Minibinder replacements against MMP1509

A loop cysteine, set among the hydrophobic side chains of neighbouring strands, marks the site on the target, UPF0212 protein MMP1509 from Methanococcus maripaludis. All structures and binding outcomes here are computed, not measured.

Target sequence: MGNYHVTLQASYIAKNVEDVEDAIGVAISQIGKLLNKGSLDYVDIDVGLTICPKCGEPIDCVLVVAKTAIVGILLSMKVFNAESPEHAVRIAKSSIGRALKDIPLEDVDVVEI

Starting binder: DEKIIKKVKREIKKYLKKKDGAGGFFEFIHALKEYKEVFEDDKKLQKLILKFFKDLEKKFKKR

Modelled complex:
Amino acid sequence: MGNYHVTLQASYIAKNVEDVEDAIGVAISQIGKLLNKGSLDYVDIDVGLTICPKCGEPIDCVLVVAKTAIVGILLSMKVFNAESPEHAVRIAKSSIGRALKDIPLEDVDVVEI
Amino acid sequence: DEKIIKKVKREIKKYLKKKDGAGGFFEFIHALKEYKEVFEDDKKLQKLILKFFKDLEKKFKKR
Repeated sequence: MGNYHVTLQASYIAKNVEDVEDAIGVAISQIGKLLNKGSLDYVDIDVGLTICPKCGEPIDCVLVVAKTAIVGILLSMKVFNAESPEHAVRIAKSSIGRALKDIPLEDVDVVEI
Repeated sequence: DEKIIKKVKREIKKYLKKKDGAGGFFEFIHALKEYKEVFEDDKKLQKLILKFFKDLEKKFKKR
């Protein structure tokens, strides 16, 4: 039995957005609303980052094409009294997945705390 | 241009065939951003990426 900090990735498709900032705002706002309705307002929401291979600076995982965007979102939560790291991930996916039914989730990281 | 479009098509098909949870999403979006920046005004590339968004959306609704 252990306590874990689990990070999942959500892929959100935002429509009718003008730029990167708009896409991020829409994605975070909509995911936040869904989590709140599912009583998961304690789940942390961050925009996903990737590392630019040329300069090493973080860049947002956001791509906007013709007012449609895909946004990479990181969702993290604490899971208490899990049997294993793998069990903690399944709990997080199940909980968040019920709130975010049509939004794909991938496991990114799990750390014992 | 035609070589690049063909390459991007192939990479999108390969990504869509991956199992859920196989990873690489952030890296793939980064690669598409680089193609878009180099070929910003290419209408064929824009249509290809928009089709990718639609196919990805369909794939995840079927989960």

The binder faces the site with its second and third helices. Its Phe26 and Ile29 rest on that cysteine, target Cys61, while its Phe53 covers a patch around target Leu63, Val65 and Ile70. Each round modifies the best design so far, called the template.

Round 1. Introduced into the starting binder, A22G, K33R and K54D are a predicted improvement for binding. On helix 2, Arg33 keeps the lysine's contacts with target Leu63 and the Asp60 backbone, and adds Pro53, Ile59 and a hydrogen bond to the Val62 backbone. Its broader hydrogen-bonding group may help, though the replacements are not tested separately. Binder positions 22 and 54 make no steady target contact. All three carry forward.

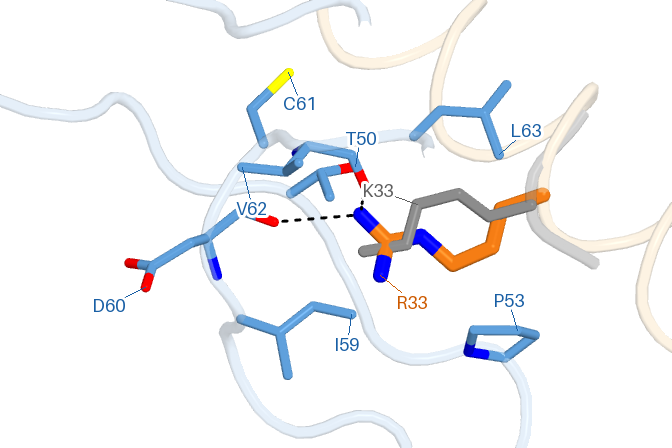
K33R, with the old side chain gray and the new one orange, beside target Pro53, Asp60, Val62 and Leu63 in blue. Here and below, any dashes link polar atoms that lie close in one sampled model; the text goes by what most predictions agree on, which may be fewer bonds.

Round 2. Scoring of D20Y, F52L and F60I places predicted binding far below the template, which stays. Beforehand, binder Phe60 lies against target Pro104, while Asp20 and Phe52 only graze target Lys93 and Ile70, respectively. The variant cannot be placed reliably, so there are no new contacts to explain the loss.

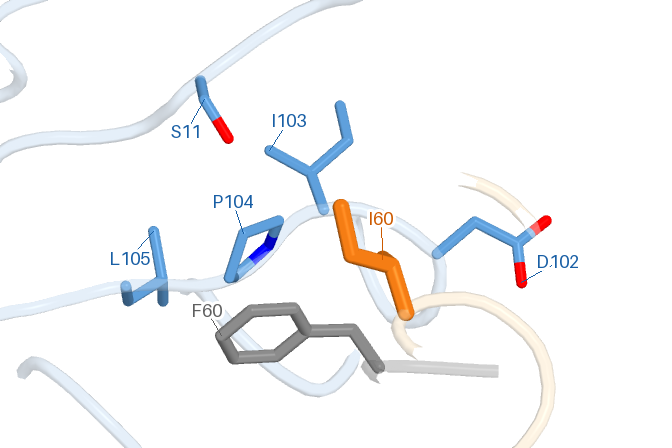
F60I, with target Ser11, Asp102 and Pro104.

Round 3. With G21P, F25N and R63Q, the binder is expected to hold the target about as firmly. On helix 2, Asn25 trades much of the ring's packing for hydrogen bonds to target Ser11 and the Val71 and Gly72 backbone, perhaps an even exchange. Binder Pro21 makes no steady contact, and Gln63 brushes target Pro104. The binder also shifts, gaining salt bridges and losing packing elsewhere. The template stays.

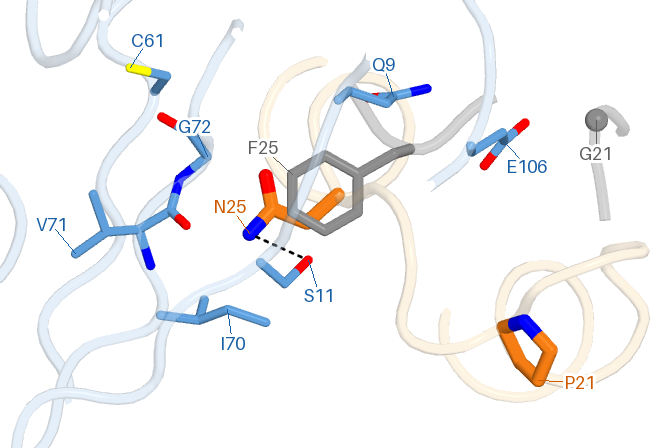
F25N and G21P, with target Ser11, Val71, Gly72 and Glu106.

Round 4. Note on F25Y, L32I and R33N: predicted binding stays about level. Binder Tyr25 retains only target Ser11, and the shorter Asn33 only target Pro53, while Ile32 meets target Leu63 as leucine does. New hydrogen bonds from the binder's loop backbone to target Gln9 and Glu106 may offset the losses. None is kept.

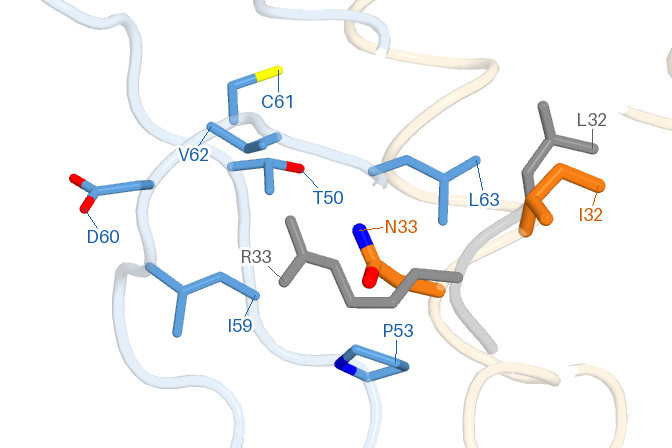
R33N and L32I, with target Pro53, Asp60 and Leu63.

Round 5. Entry for F25N, F28M and F53L: a predicted improvement on the template. On helix 3, Leu53 keeps target Thr68 and Ile70 but gives up Leu63, Val65 and Ala69. Binder Asn25 and Met28 scarcely reach the target. Elsewhere, binder Phe26 gains target Ile73, His30 bonds to target Thr50, and Leu56 meets target Ile13, so removing bulky rings may let neighbours settle. All three enter the template.

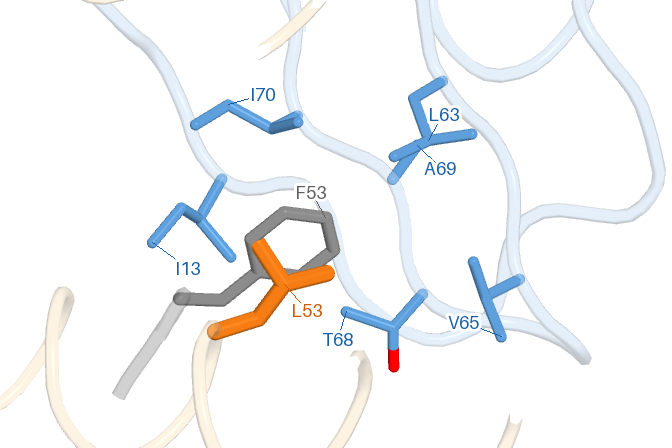
F53L, with target Leu63, Val65, Thr68 and Ile70.

Round 6. In this binder, D20N, G23K, H30N and E34Y sharply reduce predicted binding. In the template, binder His30 bonds to target Thr50 and the Ile51 backbone, Glu34 rests on target Pro53, and Asp20 sits near the like charge of target Glu106. The variant has no dependable placement to show what goes wrong, and it is dropped.

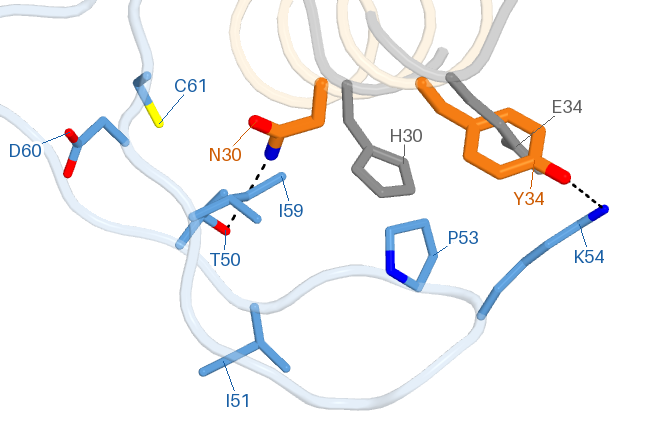
H30N and E34Y, with target Thr50, Ile51 and Pro53.

Round 7. Introduced together, G23K, V38M, E40P and L53F are a setback for modelled binding. Binder Phe53 regains its wider patch and Lys23 reaches target Glu106, but Pro40 removes a loop salt bridge to target Lys54, and Arg33 leaves target Leu63. Binder Met38 makes no steady contact. The lost bridge or the ring's bulk may be responsible. The template stays.

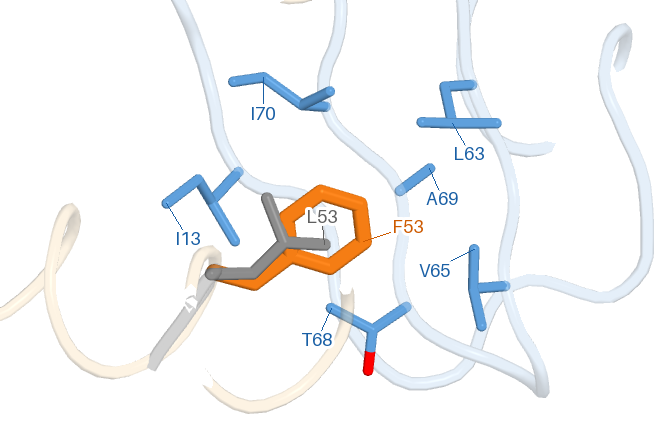
L53F, with target Leu63, Val65, Ala69 and Ile70.

Round 8. Scoring of G23K, H30N and E34Y places predicted binding above the template. Binder Lys23 lies against target Glu106, Asn30 preserves the histidine's hydrogen bonds, and Tyr34 offers target Pro53 an aromatic ring, often a good partner for proline. All three carry forward. Round 6 differs only by D20N, which ties that large loss to replacing binder Asp20 in this setting. The contacts do not say why.

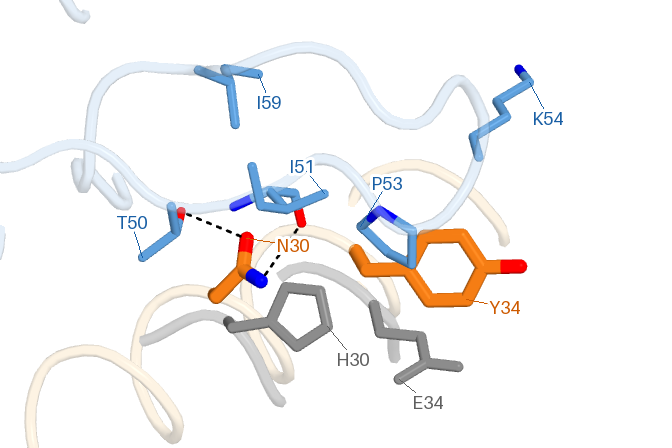
H30N and E34Y, with target Thr50, Ile51, Pro53 and Lys54.

Round 9. With G21W, K23H, Y34V and F60S, the binder is predicted to hold the target less firmly. Binder Trp21 reaches target Pro104, His23 bonds to target Glu106, and Val34 keeps target Pro53. Small, polar Ser60, however, abandons the ring's contacts with target Ser11, Ile13 and Pro104, a plausible source of the loss. None is kept.

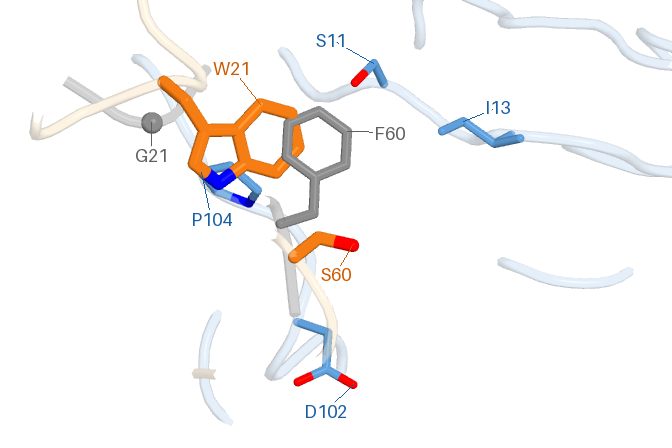
F60S and G21W, with target Ser11, Ile13 and Pro104.

Round 10. Note on G21P, K43E, Q46K and K62N: predicted binding goes up. Binder Pro21 settles against target Pro104, which glycine only grazes, and may stiffen its loop. It lacks that contact in round 3, so any benefit probably depends on context. On helix 3, Lys46 keeps target Val65, while Glu43 and Asn62 have no steady partner. All four carry forward.

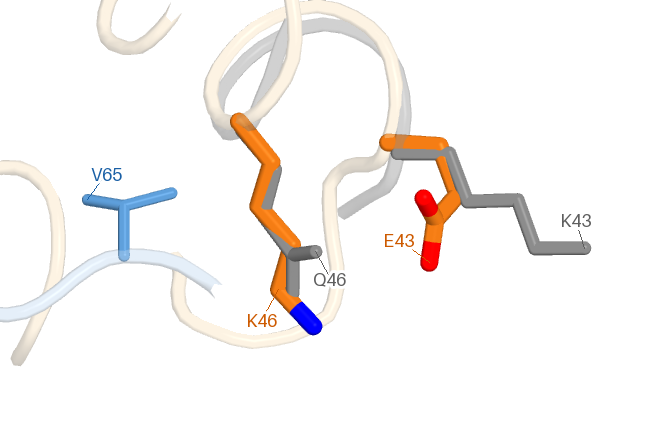
Q46K and K43E, with target Val65.

Round 11. Entry for E11I, D55E and R63Q: a computed improvement on the template. Binder positions 11 and 55 remain off the interface, and terminal Gln63 loses the arginine's hydrogen bonds to the backbone of target Lys101 and Ile103. The gain may be indirect, since binder Asp54 now forms a salt bridge with target Lys15 and Phe60 reaches target Ile70. All three are kept.

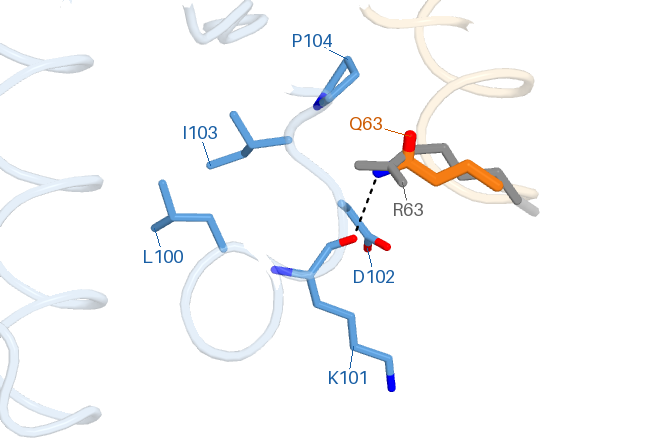
R63Q, with target Lys101, Ile103 and Pro104.

Round 12. In this binder, K19P, K51E and K58E leave predicted binding essentially unaltered. None of these positions steadily touches the target before or after. Elsewhere, binder Arg33 gains hydrogen bonds to the target backbone, while some packing on target Leu63 and Pro104 is lost. The template stays.

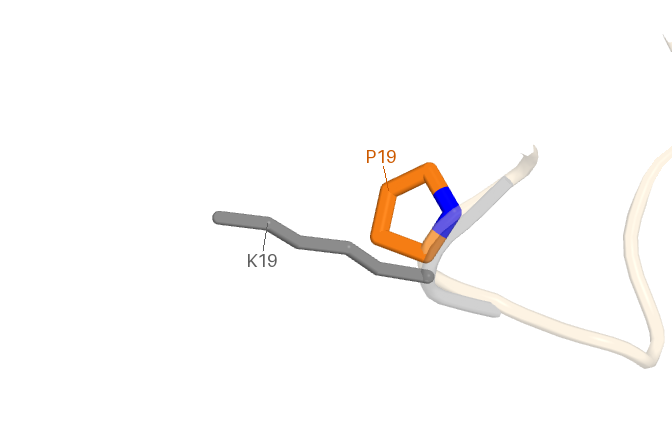
K19P, with no target residue near enough to draw.

Round 13. Introduced into the template, I4V, I12R, A31Q and K44E are a predicted improvement for binding. They span all three helices and have no steady target contact, old or new. Binder Leu53 gains target Leu63, but the contacts otherwise leave the result unexplained. All four carry forward.

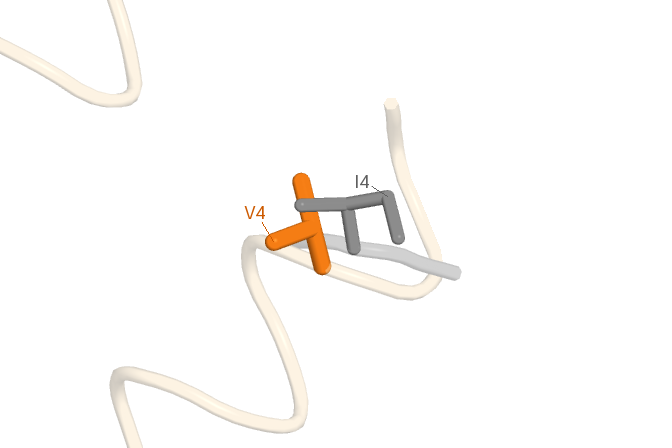
I4V, with no target residue near enough to draw.

Round 14. Scoring of I11L, R33I and F60W places predicted binding below the template. Binder Ile33 adds packing on target Val62 but cannot make the arginine's hydrogen bond to target Thr50. The larger Trp60 loses target Ile70, and binder Phe26 and Asn30 no longer pack against Thr50. With binder Leu11 off the interface, either of the other replacements could be the cause. None is kept.

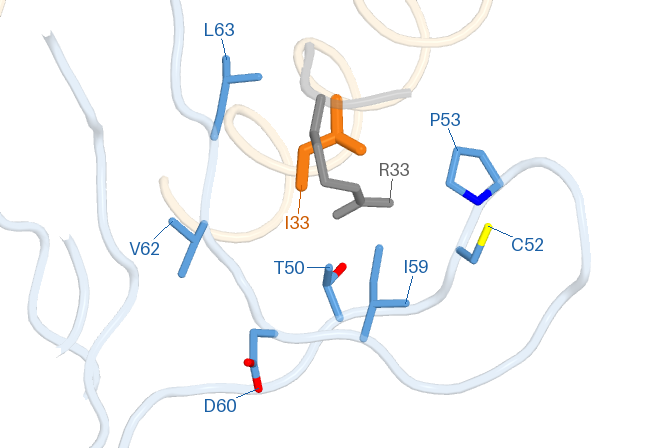
R33I, with target Thr50, Ile59, Val62 and Leu63.

The best design overall comes from round 13 and is predicted to bind far better than the start.

Final binder: DEKVIKKVKRIRKKYLKKKDPGKGNFEMINQLRYYKEVFEDDEELKKLILKFLDELEKKFKNQ

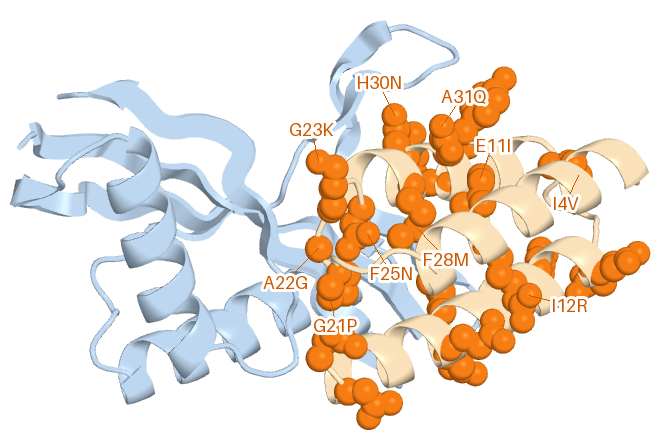
The final complex, with the target pale blue, the binder pale orange and side chains that differ from the start as orange spheres.

The predictions favor a hydrophobic centre with polar edges. Binder Phe26, Ile29 and Leu32 cover the region around target Cys61 and Leu63, although the first two are never varied. On helix 3, the favored designs put leucine at 53 against target Leu63, Thr68 and Ile70, and phenylalanine at 60 against target Ser11, Ile13, Ile70 and Pro104. Around these sit hydrogen-bonding side chains, with binder Asn25 at target Ser11 and binder Asn30 and Arg33 at target Thr50. Acidic binder residues at 54 and 57 pair with target Lys15, while binder Pro21 and Tyr34 rest on target prolines and Lys23 meets target Glu106.

Most of these preferences come from grouped replacements, so they are tentative. Isoleucine, serine and tryptophan at binder position 60, and isoleucine at 33, appear only in variants predicted to bind worse. The predictions favor avoiding these and, on the most direct comparison, keeping aspartate rather than asparagine at binder position 20.